Scientist: The starting design is a nanobody against a MurR/RpiR family transcriptional regulator from an unclassified Rhizobium, possibly just one domain of it.

The target sequence is MVRAQSRLCAPKDLEAFRQMIATRLLVFPDRSERVARLALDRPEAIAFGTLQSVARECAVANTTVFRAAQAAGFDGFADFRMMFIRHVRSRHKEK

The nanobody, numbered sequentially along its chain, is QVQLVESGGGLVQAGGSLRLSCAASGFTISVWRMEWYRQAPGKEREGLALLSDDGHGTRYADSVKGRFTISRDNAKNTVYLQMNSLKPEDTAVYYCNVRRPGDDDTYDNYWGQGTQVTVSA

Co-folded model of the target and the binder:
Amino acid sequence: MVRAQSRLCAPKDLEAFRQMIATRLLVFPDRSERVARLALDRPEAIAFGTLQSVARECAVANTTVFRAAQAAGFDGFADFRMMFIRHVRSRHKEK
Amino acid sequence: QVQLVESGGGLVQAGGSLRLSCAASGFTISVWRMEWYRQAPGKEREGLALLSDDGHGTRYADSVKGRFTISRDNAKNTVYLQMNSLKPEDTAVYYCNVRRPGDDDTYDNYWGQGTQVTVSA
Repeated sequence: MVRAQSRLCAPKDLEAFRQMIATRLLVFPDRSERVARLALDRPEAIAFGTLQSVARECAVANTTVFRAAQAAGFDGFADFRMMFIRHVRSRHKEK
Repeated sequence: QVQLVESGGGLVQAGGSLRLSCAASGFTISVWRMEWYRQAPGKEREGLALLSDDGHGTRYADSVKGRFTISRDNAKNTVYLQMNSLKPEDTAVYYCNVRRPGDDDTYDNYWGQGTQVTVSA
């Protein structure tokens, strides 16, 4: 099994996430795209959210949020969320 | 159903080049991103290169950037890894991989058998 931090398809930060979507290294089908869009527009919604709260905000099933995390190269929502937590922490330190 | 078969490995001196092939069957390689990994003895498998489904996007690990190039031939349904300026630390088993959504709530994760690359000093 390959851990998420060893996968190139798992972006290391929000800028890599944005760039990989722009270059089609990450592709989000249909309803999963809603999760990706929320993550780009409001990363704090992911960082402070739960699988349920993200699903509700995106109007998608919980399994869709889980699949979006996998499409982004992570094993599940918890690992996906860590990228956003680190982003929010880094912005806090800069200010 | 989905099969990936790596070939092209071997023994090469430091500074040399090899081209690895990953022949895919059971799916068309332009449908999902394709990836190369390697695993040295006693180490975890590490990602080396990505190729987007449309063939235009690439990403490389820092350890191989500038030396390795991922490419594909859609007519042969084959992905390649061109390895130049090889170093002894590149010695490993090399694998290709595709991860695609399955019919249940899991990813279908397909690996080839691997091909050994040995770089002598």

How does it sit?

Colleague: The poses and outcomes here are all computed by a structure prediction model, not measured. In CDR2, Leu50, Ser52, Asp54 and Arg59 together cover the target's Cys9, Met20, Arg24 and Leu25, and Asp53 forms a salt bridge with that arginine. In CDR3, Asp104 makes a backbone hydrogen bond to target Arg67, and Tyr107 rests against target Ala71. Framework Trp111 meets target Val2.

Scientist: Take L48R with L50V. Framework Leu48 grazes target Leu8, while Leu50 lies against target Cys9 and Leu25.

Colleague: That mutant ranks better and becomes the current lead. Arg48 still only grazes Leu8, but Val50 now reaches Leu8 as well as Cys9 and Leu25. The shorter side chain may fit this hydrophobic patch more snugly, though either mutation could be responsible.

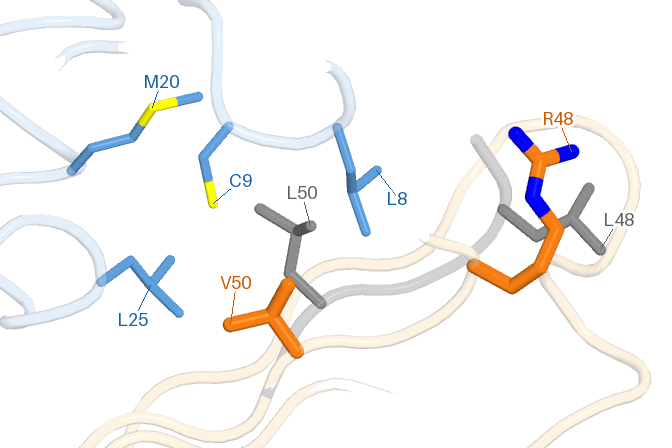
L50V and L48R near target Leu8, Cys9, Met20 and Leu25, with old side chains gray, new ones orange and target residues blue. Throughout, dashed lines are the polar contacts of just the one model drawn; the description keeps to bonds found in a majority of the models.

Scientist: What about D105Y? In CDR3, Asp105 touches and hydrogen-bonds to target Thr64.

Colleague: Predicted affinity is much lower. Tyr105 merely skims target Arg67 and Gln70, and the nanobody moves, losing hydrogen bonds from Glu35 and Arg99 to target Ser6 and Gln5. The ring probably cannot replace a small polar anchor.

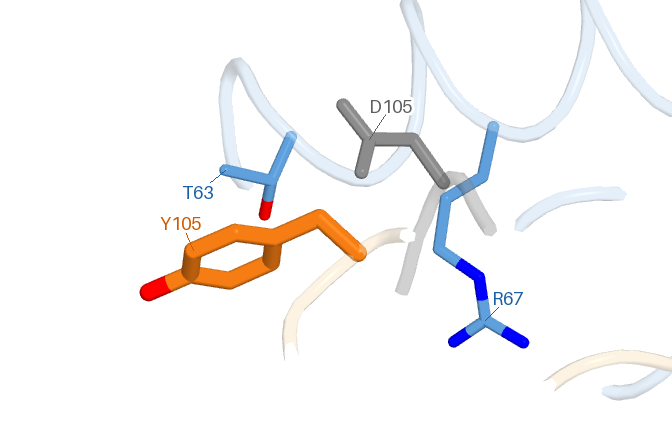
D105Y near target Thr63 and Arg67, with the old binder laid onto the new pose.

Scientist: And P101S with T106D? In CDR3, Pro101 nestles against target Val27, Phe28 and Pro29, and Thr106 brushes Pro29.

Colleague: This ranks far worse, with no reliable placement on the target. Serine would give up proline's rigidity and nonpolar surface, though the pairing leaves the cause open.

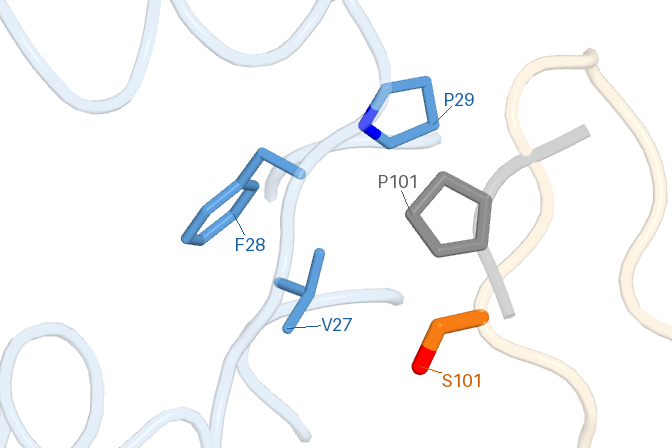
P101S beside target Val27, Phe28 and Pro29.

Scientist: Consider G47Y with D104I. Framework Gly47 lightly touches target Ser6 and Leu8, and in the current lead Asp104 forms a salt bridge with target Arg31.

Colleague: It is expected to be a much weaker binder, and its position is uncertain. Isoleucine cannot make the salt bridge, and tyrosine may crowd the space glycine leaves.

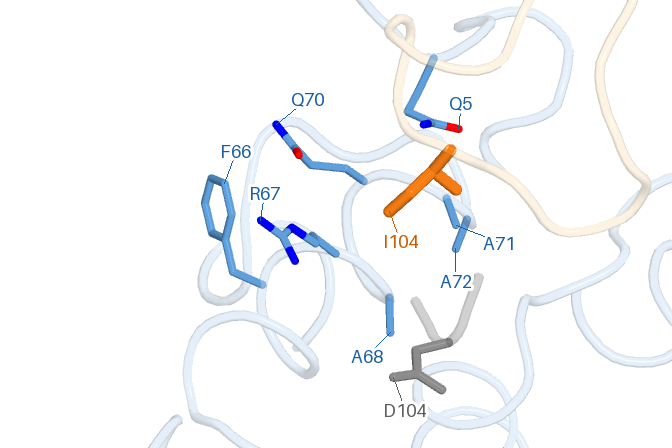
D104I laid onto the earlier design's pose, near target Gln5, Arg67, Gln70 and Ala71.

Scientist: How about D53F with P101I? Asp53 pairs with target Arg24, and Pro101 meets target Val27 through Pro29.

Colleague: The pair is predicted to be strongly deleterious. Phe53 touches Val27 and bonds to Arg24 backbone to backbone, but the salt bridge is gone. Ile101 keeps only Pro29, and hydrogen bonds to target Gln5, Ser6 and Thr64 disappear. The added hydrophobic bulk apparently cannot make up for those losses.

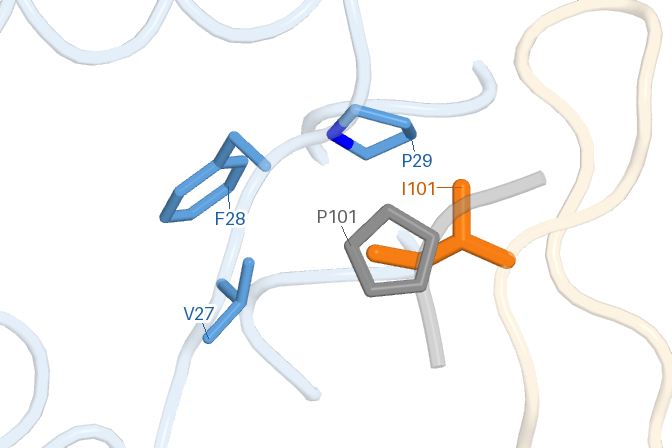
P101I beside target Val27, Phe28 and Pro29.

Scientist: What does V50H do? Val50 sits among target Leu8, Cys9 and Leu25.

Colleague: Predicted affinity drops sharply, and no convincing complex emerges. A larger, polar ring is probably a poor match for this hydrophobic patch.

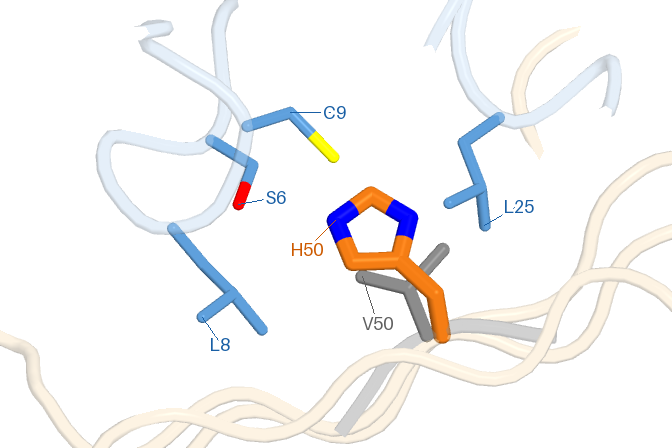
V50H laid onto the earlier design's pose, among target Ser6, Leu8, Cys9 and Leu25.

Scientist: Suppose P101I comes with D104W, changing the contacts with the target's Val27 to Pro29 loop and Arg31.

Colleague: That ranks far worse, without a dependable pose. Losing either the proline's shape or the aspartate's charge could account for it.

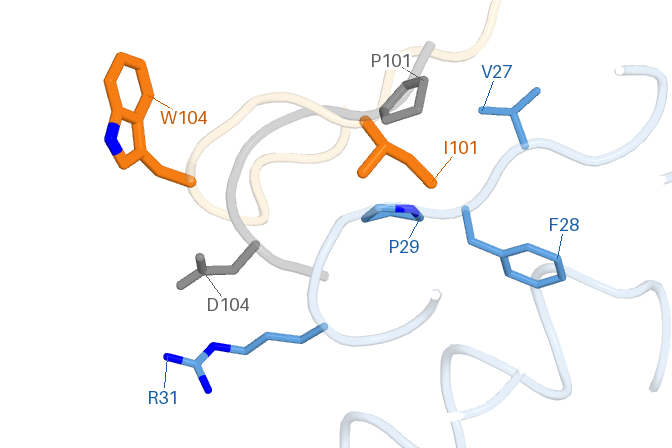
P101I and D104W laid onto the earlier design's pose, near target Val27, Phe28, Pro29 and Arg31.

Scientist: And D53W with D54W? Both aspartates contact target Arg24, Asp53 through its salt bridge.

Colleague: A much weaker binder is expected, and it docks differently. Both tryptophans lie against target Pro29, and Trp53 also touches target Arg67 and hydrogen-bonds to its backbone. Trading two acids for large rings seems to cost CDR2 its hold on Arg24.

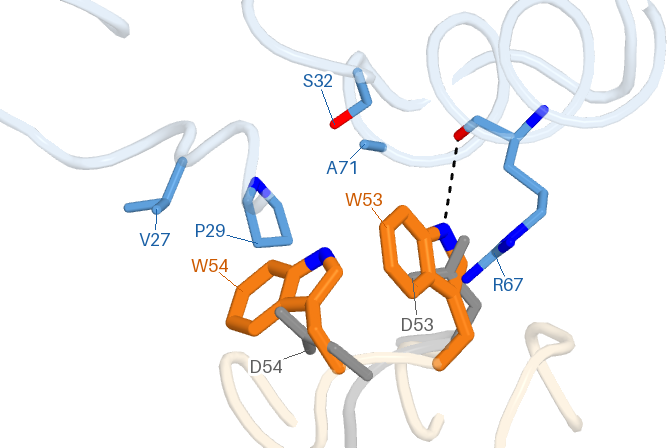
D53W and D54W near target Val27, Pro29, Ser32, Arg67 and Ala71, with the old binder laid onto the new pose.

Scientist: Take G47K with D104Y. Gly47 skims target Ser6 and Leu8, and Asp104 pairs with target Arg31.

Colleague: Predicted affinity is far lower, and the docking is unresolved. Every Asp104 replacement so far fares badly, which suggests its charge matters, but each comes with another mutation.

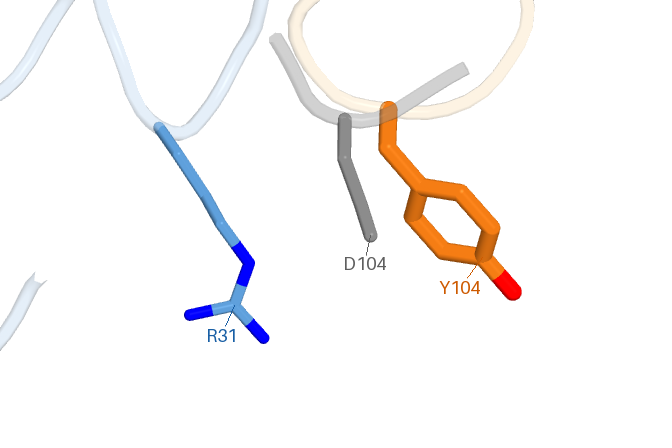
D104Y laid onto the earlier design's pose, beside target Arg31.

Scientist: What about S52T? Ser52 lies against target Arg24 and Leu25.

Colleague: It ranks far worse. The nanobody adopts another pose, in which Thr52 has no consistent contact with the target. Threonine adds only a methyl group, so space here may be very tight.

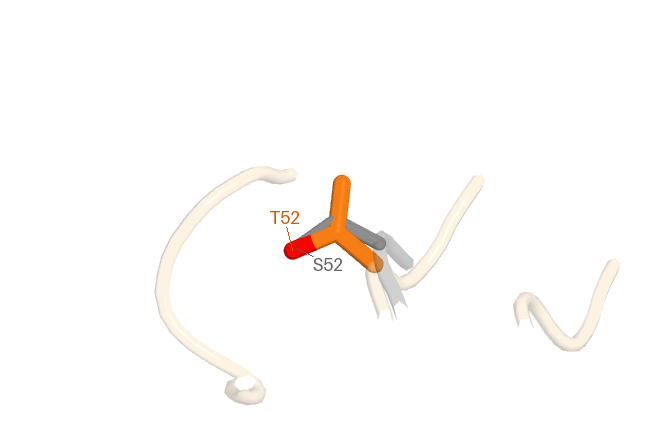
S52T with the old binder laid onto the new pose and no target residue close enough to be drawn.

Scientist: Consider D105K with Y107R. Asp105 bonds to target Thr64. Tyr107 rests on target Pro29 and Ala71 and hydrogen-bonds to the backbone of target Val27.

Colleague: Together they are predicted to be highly deleterious, leaving no trustworthy pose. Both add positive charge near target Arg31 and Arg67, so repulsion is plausible, as is the loss of the original contacts.

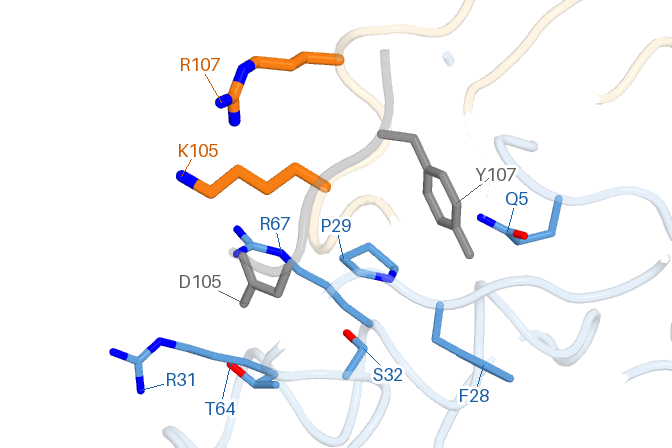
D105K and Y107R laid onto the earlier design's pose, near target Pro29, Arg31, Thr64 and Arg67.

Scientist: And Y107F alone, removing the hydroxyl from that ring beside target Val27, Pro29 and Ala71?

Colleague: That is predicted to be neutral, so the current lead stays. Phe107 loses the Val27 hydrogen bond but keeps Pro29 and Ala71. Elsewhere, Arg59 gains target Cys9 and Leu25, and Asp105 bonds to the backbone of target Arg31. The ring appears to matter more than its hydroxyl.

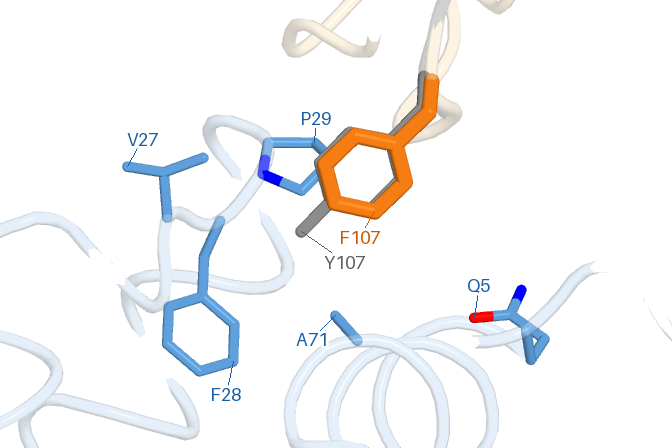
Y107F among target Gln5, Val27, Phe28, Pro29 and Ala71.

Scientist: How about R48L with R99K? Arg48 grazes target Leu8, and Arg99 in CDR3 hydrogen-bonds to target Gln5.

Colleague: This mutant ranks worse. The restored Leu48 also just grazes Leu8, while Lys99 hardly reaches Gln5. Glu35 loses its bond to target Ser6, and Pro101 loses target Phe28. Weaker hydrogen bonding to the target's N-terminal stretch may explain it, though the reversion could contribute.

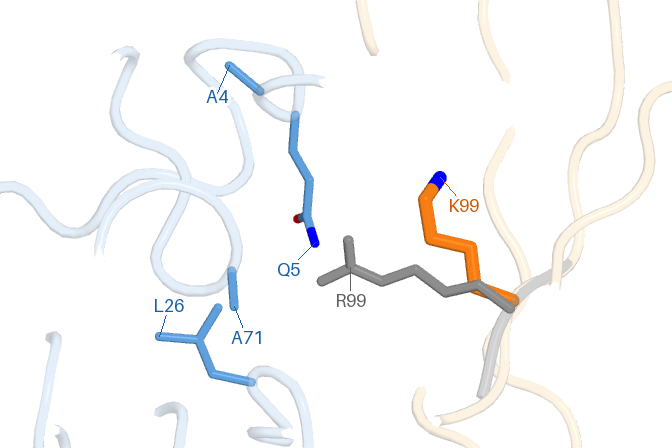
R99K near target Ala4, Gln5, Leu26 and Ala71.

Scientist: What does R99N do, replacing that same partner of target Gln5?

Colleague: It is expected to be a stronger binder and becomes the current lead. Asn99 hydrogen-bonds to the backbone of target Ala4. The binder's Arg33, Arg59 and Tyr107 gain contacts with target Gln5, Leu25 and Ala4, respectively. A short amide may let the target's N-terminal stretch settle closer while still offering a hydrogen bond.

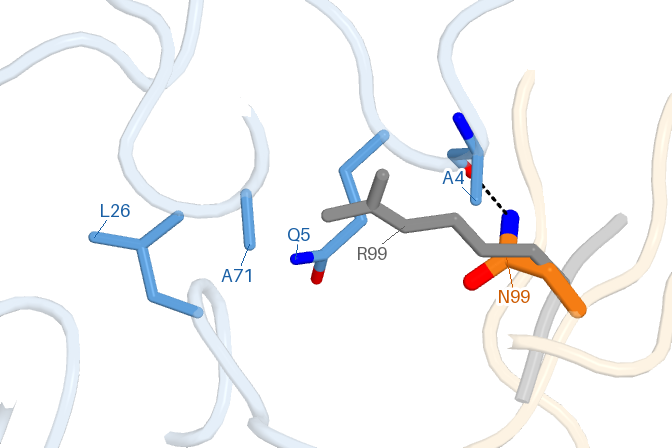
R99N near target Ala4, Gln5, Leu26 and Ala71.

Scientist: Take V50L with P101G. Val50 touches target Leu8, Cys9 and Leu25, and Pro101 touches target Val27, Phe28 and Pro29.

Colleague: Predicted affinity falls steeply, and the nanobody slides. Leu50 keeps Leu8 and Leu25 but loses Cys9, while Gly101 only brushes Pro29. Since the starting design accommodates leucine at 50, I suspect the flexible glycine more, but this pair cannot settle that.

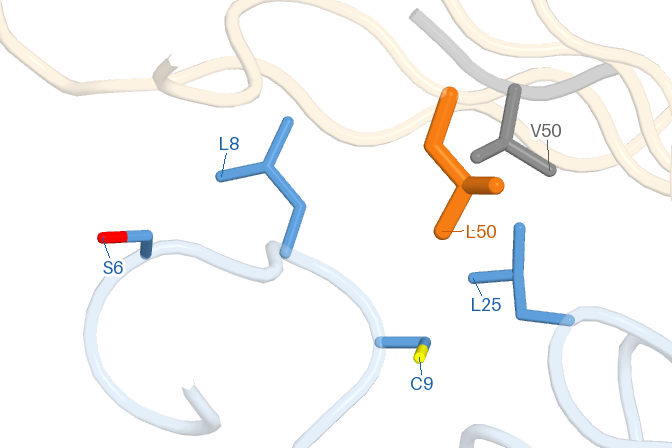
V50L among target Ser6, Leu8, Cys9 and Leu25.

Scientist: And N99E with G102F? Asn99 bonds to the backbone of target Ala4, and Gly102 lightly touches target Pro29.

Colleague: They rank far worse, with no clear binding arrangement. Glutamate cannot donate a hydrogen bond as asparagine does, and phenylalanine may strain a loop that relies on glycine.

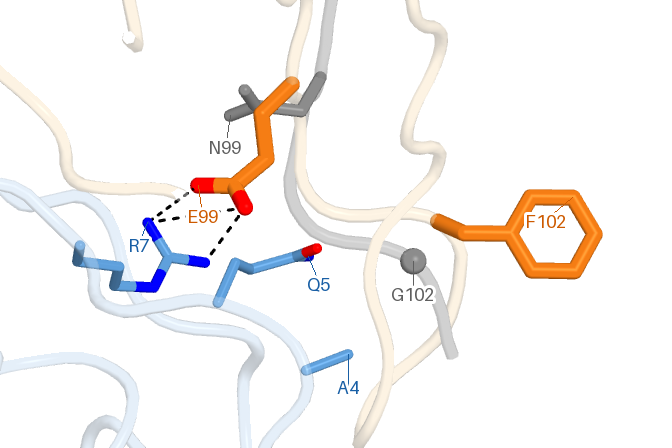
N99E and G102F near target Ala4, Gln5 and Arg7.

Scientist: What about T106D by itself? Thr106 just brushes target Pro29.

Colleague: Predicted affinity is about unchanged, and the current lead stays. Asp106 makes the same glancing contact, so the position looks peripheral. That points toward P101S as the problem in the earlier pair, although the background differs.

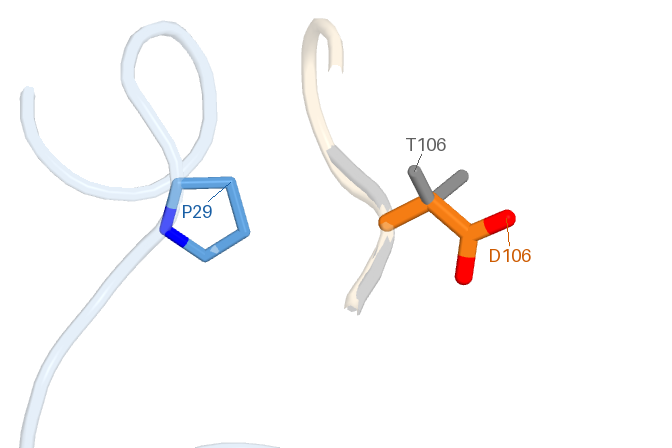
T106D beside target Pro29.

Scientist: Consider D105S. In the current lead, Asp105 hydrogen-bonds to target Thr64 and forms a salt bridge with target Arg67.

Colleague: The mutation is predicted to be strongly deleterious. Ser105 holds no lasting target contact, and the nanobody repositions, trading several contacts elsewhere. Since both small serine and large tyrosine fare badly, the carboxylate itself probably matters.

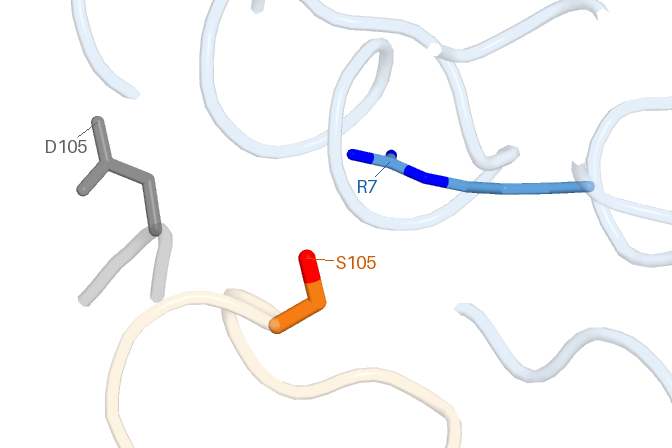
D105S near target Arg7, with the old binder laid onto the new pose.

Scientist: And N99L, at the residue that bonds to the backbone of target Ala4?

Colleague: It ranks far worse. Leu99 finds no stable partner on the target, and Asp104 loses its backbone bonds to target Asp30 and Arg31. Leucine is close to asparagine in size, so the missing polar group is the likely cause.

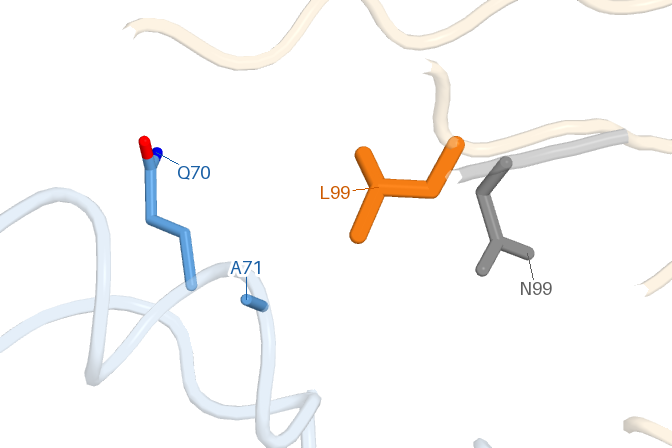
N99L near target Gln70 and Ala71, with the old binder laid onto the new pose.

Scientist: Which design is best overall?

Colleague: The one carrying L48R, L50V and R99N. It ranks far better than the start, though its predicted interface is only moderately confident.

Its sequence is QVQLVESGGGLVQAGGSLRLSCAASGFTISVWRMEWYRQAPGKEREGRAVLSDDGHGTRYADSVKGRFTISRDNAKNTVYLQMNSLKPEDTAVYYCNVNRPGDDDTYDNYWGQGTQVTVSA

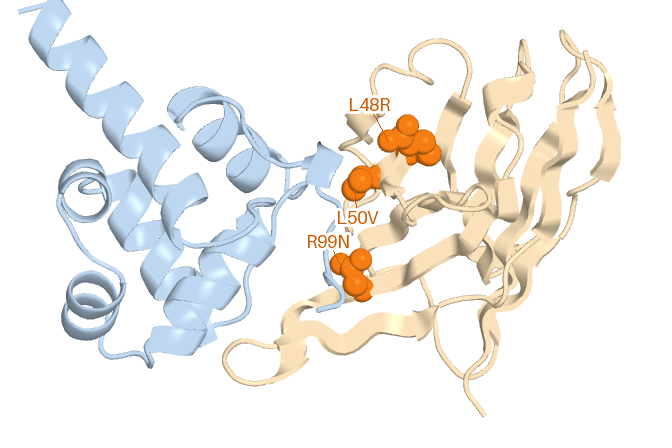
The whole final complex, with the target pale blue, the binder pale orange and side chains that differ from the start as orange spheres.

Scientist: So what does this target want from a binder?

Colleague: The predictions favor acids facing its arginines: binder Asp53 at Arg24, Asp104 at Arg31, and Asp105 at Arg67 and Thr64. Only Asp105 has support from single mutations. They also favor a compact hydrophobic residue at binder position 50 against target Leu8, Cys9 and Leu25, with Arg59 contacting the same patch and a small serine at 52.

The target's Val27 to Pro29 loop appears to suit binder Pro101 and an aromatic ring at 107. Its Ala4 to Ser6 stretch suits hydrogen-bonding partners, namely binder Arg33, Glu35 and a short amide at 99. Binder position 106 tolerates aspartate, and 107 can spare its hydroxyl. The predictions argue against removing the salt-bridging acids, replacing Pro101, or putting histidine at 50, threonine at 52 or leucine at 99.